The binder covers a surface of a PemK/MazF family toxin from Chloroflexota, part of a type II toxin-antitoxin system. This surface is built from strands, neighbouring loops and a little helix, and mixes hydrophobic side chains with basic ones. All structures and outcomes here come from computation, so they are plausible predictions that no measurement has checked.

Target sequence: MLERGDIVLARFPFTDRTGTKVRPVLILAEVPGPHRDFLVMFISSQLKQALAGINVILDTAHPAFLRTGLKTASVFKVAKVASLSESLIVGPIGQLDDEMFQVLIGRLVHLLQTGQLPTAD

Starting binder: MPVFDFKSKEDFRRYLLDLLEDYERWFRSGEMSREEYEWFARQARKMLEALEEGKIVVSPYDD

Co-folded model of the target and the binder:
């Protein structure tokens, strides 16, 4: 059963020209209702310049990297959240530890409550 | 190219096989419980089966 903090591979149908791209996302919450939808946070391996205090970079040496199923240093894009149907989920690959999960949730909640980028921890 | 830009069926297959090896290593080191290992390993094997049966389509995508 998919749980909060699980890292899963998902299909992204927004790019129909080249077929389905599969990429990792973080499960944030199950959406209540008659259908199995999930709120997810996007993960990218492109360590591009991020706004200070918004994205979290998890390198391979970080303790929270263990068990994620990710293979390279990754950025969790805190402001890139979507609701996805369960049918777009290919399958789980790992799980983020609870402490890092709560950090990400805290940054997202701060952004939603204030409209401002969170302060760096 | 990042690992998750799977360019072919073989790229994805290799990723899933490597993932199964990671799960076994984590289980043996005590970093993953037996219940967690059995769950994740089963899911990875299901994805491998779906891939081999053509139920997961891997297509090239240029960033």
């Amino acid at each position: 059963m998919l749980e909060r903090g699980d890292i899963v591979l998902a299909r992204f149908p927004f790019t129909d020209r080249t077929g389905t791209k599969v990429r990792p996302v973080l499960i944030l919450a199950e959406v209540p209702g008659p259908h199995r939808d999930f709120l997810v946070m996007f993960i990218s391996s492109q360590l591009k310049q991020a706004l200070a205090g918004i994205n979290v970079i998890l390198d391979t040496a970080h303790p929270a990297f263990l068990r994620t199923g990710l293979k390279t240093a990754s950025v969790f894009k805190v402001a890139k959240v979507a609701s996805l149907s369960e049918s777009l989920i290919v399958g789980p690959i790992g799980q983020l530890d609870d402490e890092m999960f709560q950090v990400l949730i805290g940054r997202l909640v701060h952004l939603l409550q204030t409209g401002q980028l969170p302060t760096a921890d | 190219m990042p690992v998750f830009d799977f360019k072919s069926k073989e790229d994805f297959r290799r990723y899933l096989l490597d993932l199964l090896e990671d799960y076994e290593r984590w289980f043996r080191s005590g970093e993953m419980s037996r219940e967690e290992y059995e769950w994740f390993a089963r899911q990875a094997r299901k994805m491998l089966e779906a891939l081999e049966e053509g139920k997961i389509v891997v297509s090239p995508y240029d960033d």

The 63-residue minibinder meets the target with two helices and its loops. Each round mutates the running best, initially the starting design, and is compared with it. Mutations always refer to the binder.

Q: What does P2L do in the binder's N-terminal loop?

A: It is predicted to be deleterious and is dropped. Pro2 grazes target Ser45, whereas leucine finds no lasting partner, and binder Phe4 loses target Ile93. Proline's rigidity may help position this loop.

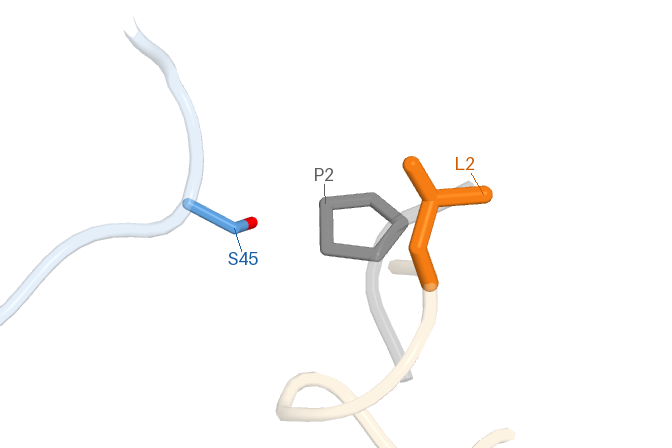
P2L near target Ser45, with the old side chain gray, the new one orange and target residues blue. Throughout, dashed lines are the polar contacts of just the one model drawn; the text goes by what most predictions agree on, which may be fewer bonds.

Q: How do D18E and L19Q in the first helix fare together with the loop mutations K55M and Y61W?

A: The variant is expected to be a much weaker binder, and no reliable complex emerges. Binder Leu19 had rested against target Ile93, while Asp18, Lys55 and Tyr61 only brushed target Lys71, Arg11 and Lys21, respectively. Polar glutamine may suit Ile93 poorly, but no mutation can be singled out.

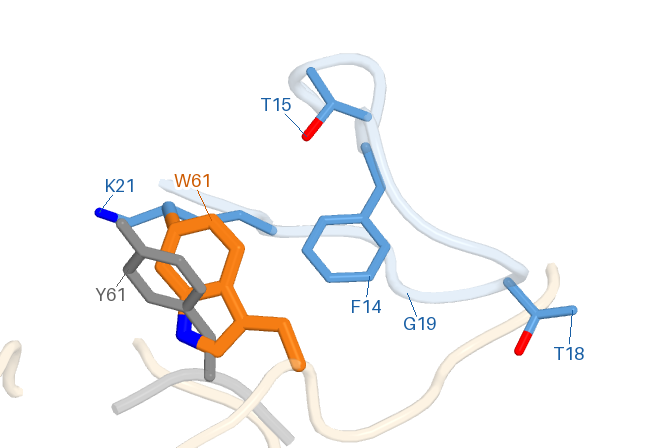
Y61W with target Phe14, Thr15, Thr18, Gly19 and Lys21.

Q: What follows from P60T in the C-terminal loop?

A: Predicted binding is essentially unchanged, and proline stays. Neither residue holds a steady contact with the target, so there seems little to gain or lose.

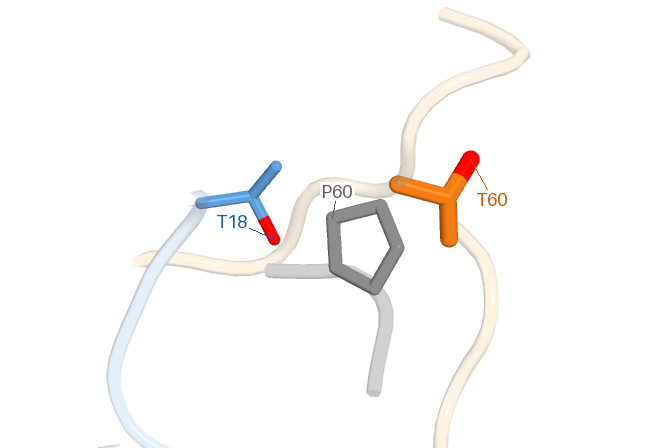
P60T near target Thr18.

Q: What is the effect of F40Y, which adds a hydroxyl in the second helix?

A: The modelled interaction gets weaker, so Phe40 remains. Both rings lie against target Pro92, Ile93 and Gly94, and tyrosine adds a hydrogen bond to the Gly94 backbone. The contacts do not explain the loss, though the bond may not repay the cost of stripping water from the hydroxyl.

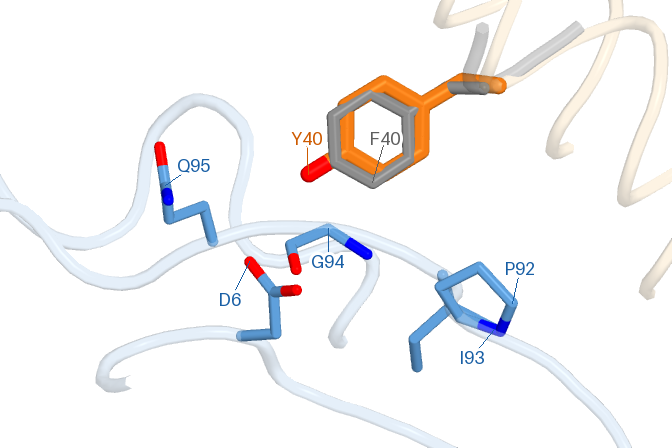
F40Y with target Asp6, Pro92, Ile93, Gly94 and Gln95.

Q: How does the design respond to M32I, in the loop between its helices?

A: It is predicted to bind far worse, and the mutation is discarded. Met32 only skims target Arg67, yet with isoleucine the binder cannot be placed reliably. So light a contact hardly explains this; perhaps the branched side chain disturbs the binder's own turn.

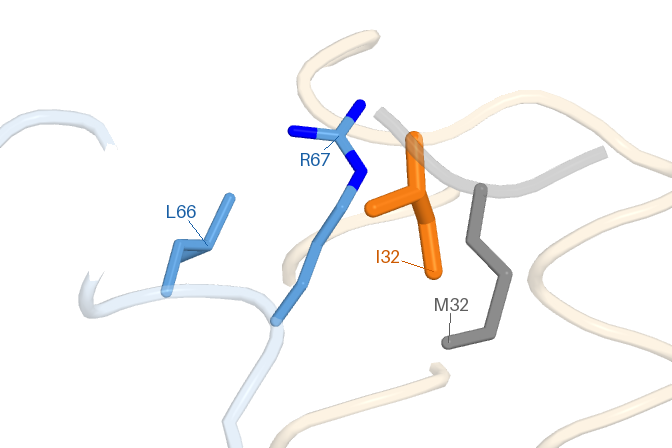
M32I with target Leu66 and Arg67.

Q: What happens when D5N removes a charge from the N-terminal loop?

A: The mutation is predicted to be neutral and is not kept. Neither Asp5 nor asparagine engages the target steadily in this design.

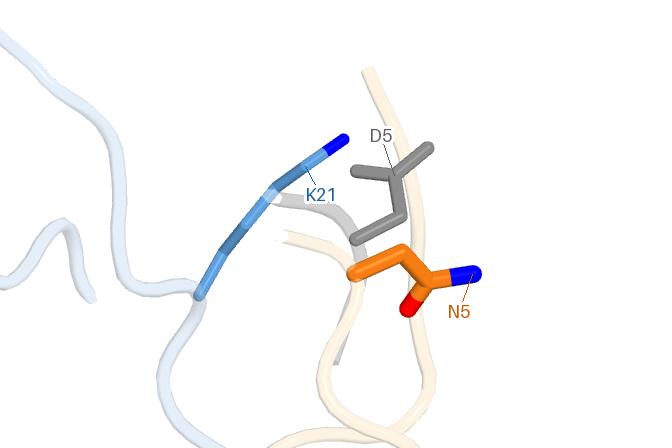
D5N near target Lys21.

Q: What comes of F12M in the first helix?

A: Predicted binding is improved, making this the running best. Phe12 presses against target Leu9, while methionine touches target Leu9 and Val90 only lightly. These contacts do not account for the gain, although a flexible hydrophobic chain may fit more easily than a rigid ring.

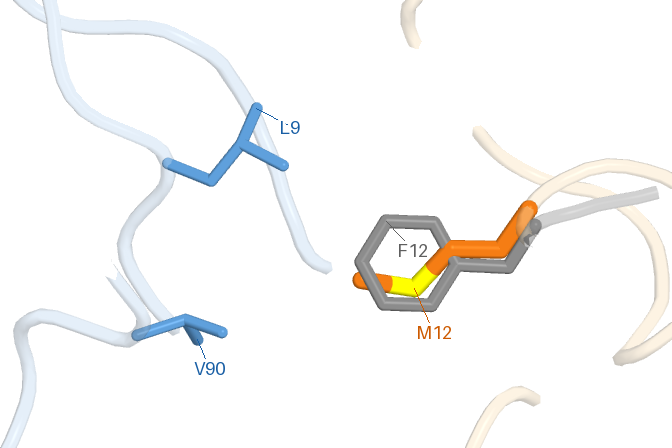
F12M with target Leu9 and Val90.

Q: What do the loop mutations F4M, D5N and V57E do alongside F40W in the second helix?

A: The modelled interaction gets stronger, and all four join Met12 in the running best. Met4 keeps phenylalanine's contacts with target Pro24 and Leu70 and adds Lys71. Asn5 gives up a salt bridge that Asp5 had by now formed with target Lys21. Where Phe40 covered target Ile93 and Gly94, the broader Trp40 also spans Pro92 and Gln95. Val57 only grazed target Thr20, but Glu57 hydrogen-bonds to it and lies against both it and Gly19.

Elsewhere, binder Ser59 gains target Phe14 and a backbone hydrogen bond with Thr20, and binder Met12 reaches target Val22. Binder Glu31 and Trp39 lose target Leu66 and Met1, respectively. Wider coverage may explain the gain, but the credit belongs to the group.

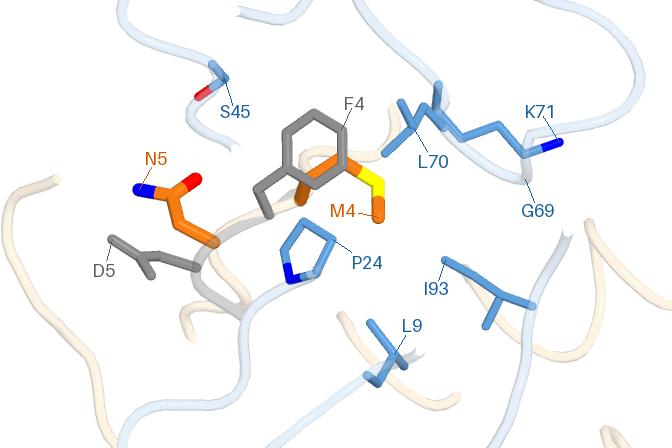
F4M and D5N with target Leu9, Pro24, Ser45, Gly69, Leu70, Lys71 and Ile93.

Q: How does Y61S, near the C-terminus, affect the design?

A: The result is expected to be a weaker binder, so tyrosine stays. Tyr61 now lies against target Phe14 and Lys21 and hydrogen-bonds to the Val22 backbone, whereas serine just brushes Lys21. Binder Glu57 and Ser59 also lose contacts, suggesting that the ring steadies the surrounding loop.

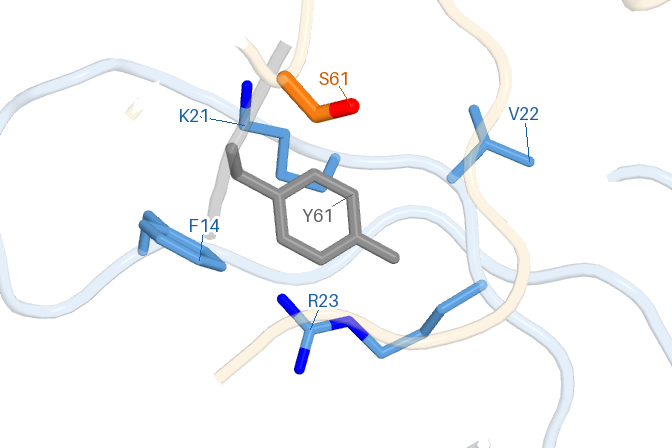
Y61S with target Phe14, Lys21, Val22 and Arg23.

Q: What results from combining N5Q in the N-terminal loop with the helix mutations L19M, W39K and M47F?

A: Predicted binding is greatly reduced, and none is kept. The binder shifts on the target. Position 5 stays out of contact, and Met19 reaches beyond target Ile93 to Leu9 and Gly91. Trp39 had covered target Pro92; lysine instead pairs with target Glu86 but approaches the like charge of Arg36. Met47 had covered target Val90, Gly91 and Ile93; phenylalanine meets Arg11, Val22 and Val90.

Binder Asp22 loses its salt bridge to target Lys71, and binder Tyr23 moves its hydrogen bond from the target's Ile93 backbone to that of Pro92. The new contacts apparently cannot replace the old arrangement, though the responsible mutation is unknown.

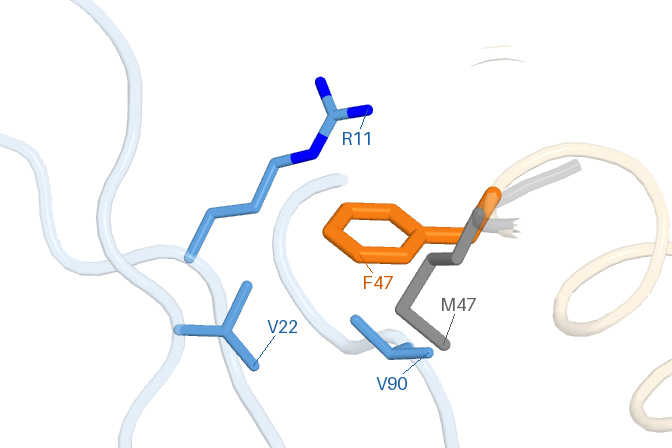
M47F with target Arg11, Val22 and Val90, the old binder laid onto the new pose.

Q: What does W26M do late in the first helix?

A: It is predicted to be beneficial and enters the running best. Methionine, like tryptophan, rests against target Leu66 and Arg67. Binder Asp22 now reaches Leu66 too, and the binder's Pro60 backbone gains a hydrogen bond to target Arg17. A slimmer, still hydrophobic side chain may let the helix settle better.

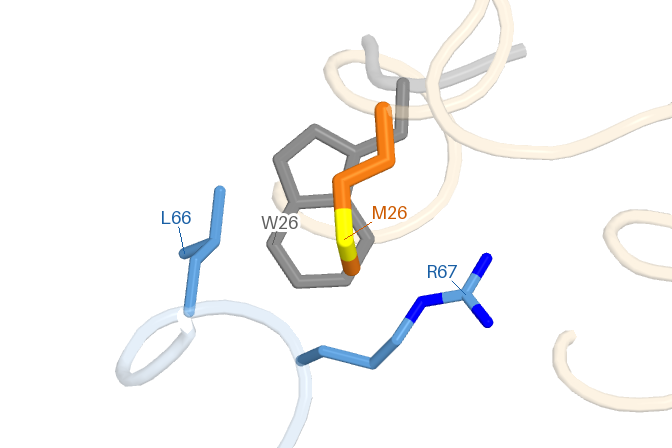
W26M with target Leu66 and Arg67.

Q: How do the helix mutations Y15D, D18E, M26Y and M47Y fare together?

A: The variant is predicted to bind much worse and is set aside, with no dependable placement on the target. Binder Tyr15 had hydrogen-bonded to the target's Gly69 backbone and touched Lys71 and Ile93, while binder Asp18 formed a salt bridge with Lys71. Binder Met26 covered target Leu66 and Arg67, and binder Met47 covered target Val90, Gly91 and Ile93. Losing one ring and crowding in two others could each contribute.

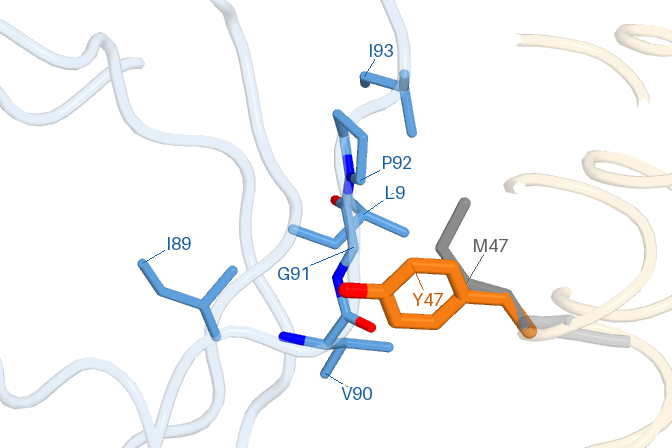
M47Y with target Leu9 and Ile89 through Ile93, the variant laid onto the earlier design's pose.

Q: What about I56V, which removes one carbon in the C-terminal loop?

A: Predicted binding stays about the same, and isoleucine is retained. Both side chains meet target Val90, so either branched hydrophobic residue seems adequate. Binder Glu57 loses its hold on target Thr20 without evident cost.

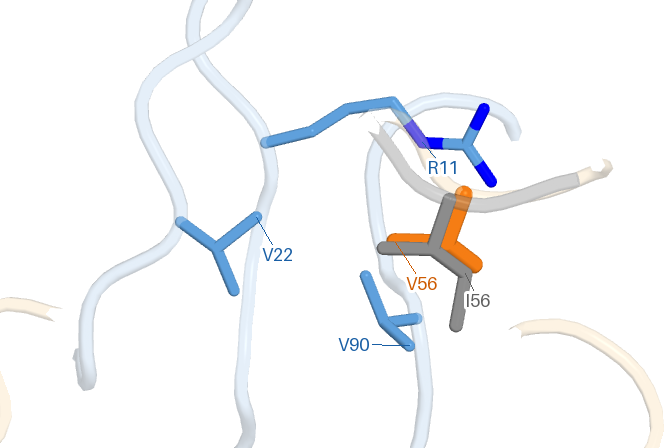
I56V with target Arg11, Val22 and Val90.

Q: Further along that loop, what does V58S do?

A: This mutation is predicted to be deleterious and is dropped. Both residues only skim target Thr20, but neighbouring binder Glu57 loses target Gly19 and Thr20. Valine may favor an extended backbone that holds the loop in place. Losing Thr20 alone is an unlikely cause, since I56V tolerates that.

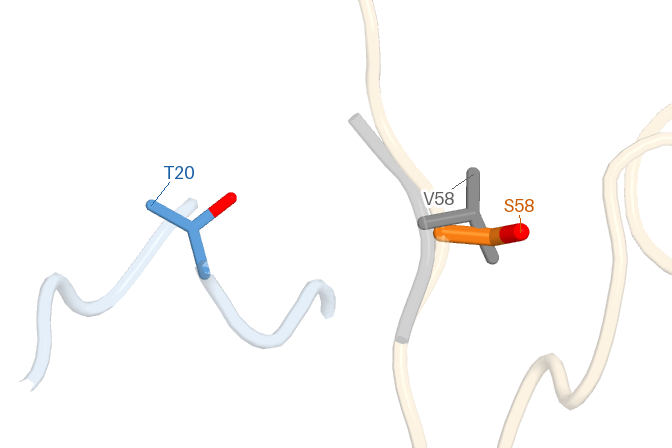
V58S near target Thr20.

Q: What is the effect of Y61K in the same loop?

A: The design is predicted to bind worse, so Tyr61 remains. Its ring lies against target Phe14, Lys21 and Arg23, and lysine keeps only Phe14. Binder Asp63 gains a salt bridge to target Lys21, but binder Met4 and Glu57 lose contacts. As with serine, the ring's flat surface is gone, and a positive charge probably suits these basic neighbours poorly.

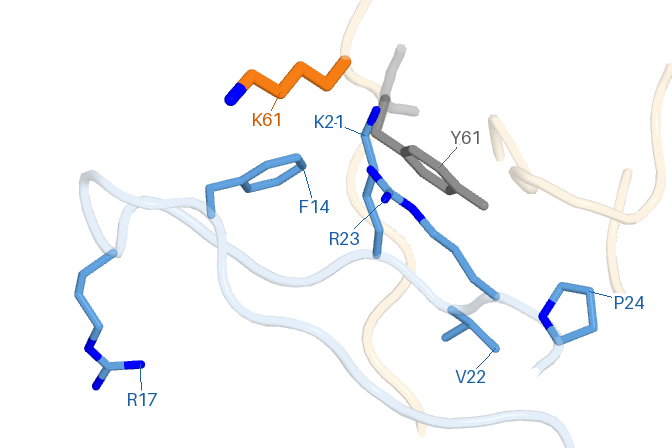
Y61K with target Phe14, Arg17, Lys21, Val22, Arg23 and Pro24.

Q: How does F6E play out in the N-terminal loop?

A: The modelled interaction gets much weaker, and the mutation is rejected. Phe6 nestles against target Leu9 and Val22, whereas glutamate makes no lasting contact. Binder Met12 and Tyr15 pick up Leu9, but binder Met4 loses target Pro24 and Leu70. A carboxylate is costly to bury, which probably pulls the loop away from this hydrophobic patch.

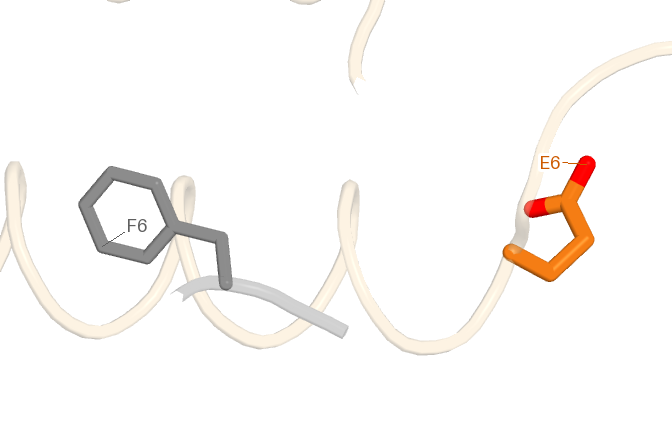
F6E with the old binder laid onto the new pose and no target residue close enough to draw.

Q: What follows from Y15R in the first helix?

A: Predicted binding is sharply reduced, leaving no credible complex, and tyrosine stays. Tyr15 combines a hydrogen bond to the target's Gly69 backbone with contacts to Lys71 and Ile93. Arginine probably cannot reproduce that fit and may repel Lys71. The earlier group containing Y15D also fares badly, consistent with a need for the ring.

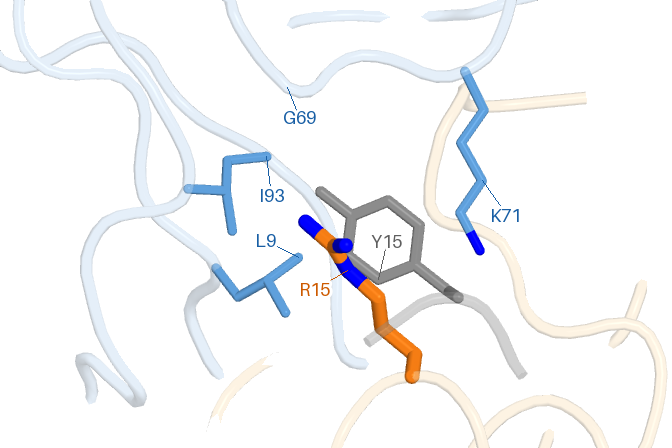
Y15R with target Leu9, Gly69, Lys71 and Ile93.

Q: What happens when Y61F removes a hydroxyl from the C-terminal loop?

A: It is predicted to be neutral and is not carried forward. Phenylalanine keeps the contacts with target Phe14, Lys21 and Arg23. Together with the serine and lysine results, this suggests that the ring matters and the hydroxyl is dispensable.

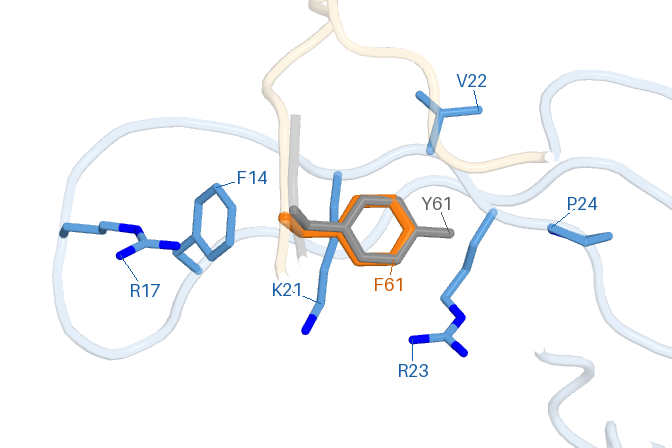
Y61F with target Phe14, Arg17, Lys21, Val22, Arg23 and Pro24.

Q: How does Y61F fare alongside K9Y, D18R and M26K in the first helix?

A: This variant is expected to be a far weaker binder and is discarded. The binder shifts, and position 9 remains out of contact. Arg18 loses aspartate's salt bridge to target Lys71, Lys26 loses methionine's contacts with target Leu66 and Arg67, and Phe61 makes only a backbone hydrogen bond to target Arg23. Binder Phe6 and Tyr15 also lose hydrophobic contacts. Since Y61F alone is tolerated, suspicion falls on the others, especially the positive charges introduced near basic target residues.

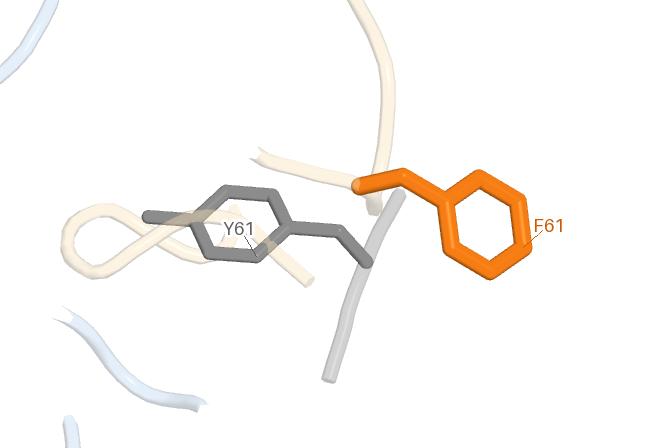
Y61F with the old binder laid onto the new pose and no target residue close enough to draw.

The overall best design carries F4M, D5N, F12M, W26M, F40W and V57E. It is predicted to bind far better than the starting design, and its interface is modelled with confidence.

Final binder: MPVMNFKSKEDMRRYLLDLLEDYERMFRSGEMSREEYEWWARQARKMLEALEEGKIEVSPYDD

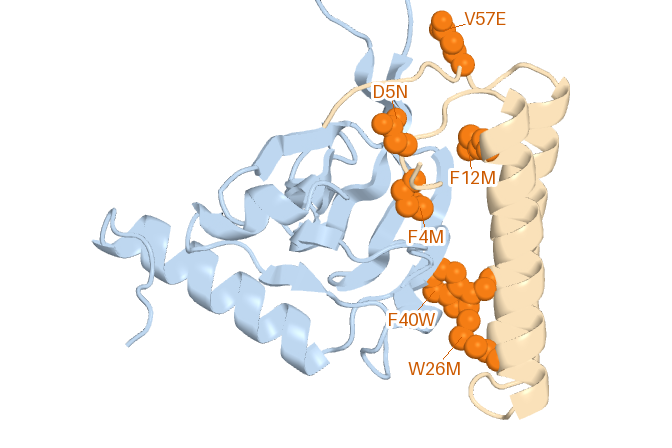
The final complex, with the target pale blue, the binder pale orange and side chains that differ from the start as orange spheres.

The predictions favor hydrophobic cover for the target's Val90 to Gly94 strand, supplied by binder Leu19, Trp39, Trp40, Met47 and isoleucine or valine at 56, with binder Tyr23 hydrogen-bonding to the Ile93 backbone. They favor phenylalanine at binder position 6 for target Leu9 and Val22, and methionine over the original aromatic residues at 12 and 26. Met4, Trp40 and Glu57 are supported only as part of a group.

The target's basic residues appear to suit acids and aromatic rings. Binder Asp18 and Asp22 pair with target Lys71, binder Glu36 with target Arg67, and binder Asp63 with target Arg23. Binder Tyr15 fits beside target Gly69, Lys71 and Ile93, while tyrosine or phenylalanine at binder position 61 covers target Phe14, Lys21 and Arg23.

The predictions argue against glutamate at binder position 6, positive charge at 15 or 61, serine at 61, and tyrosine at 40 despite its extra hydrogen bond. They also favor keeping binder Pro2, Met32 and Val58, which make little contact with the target but may hold the binder's loops in shape.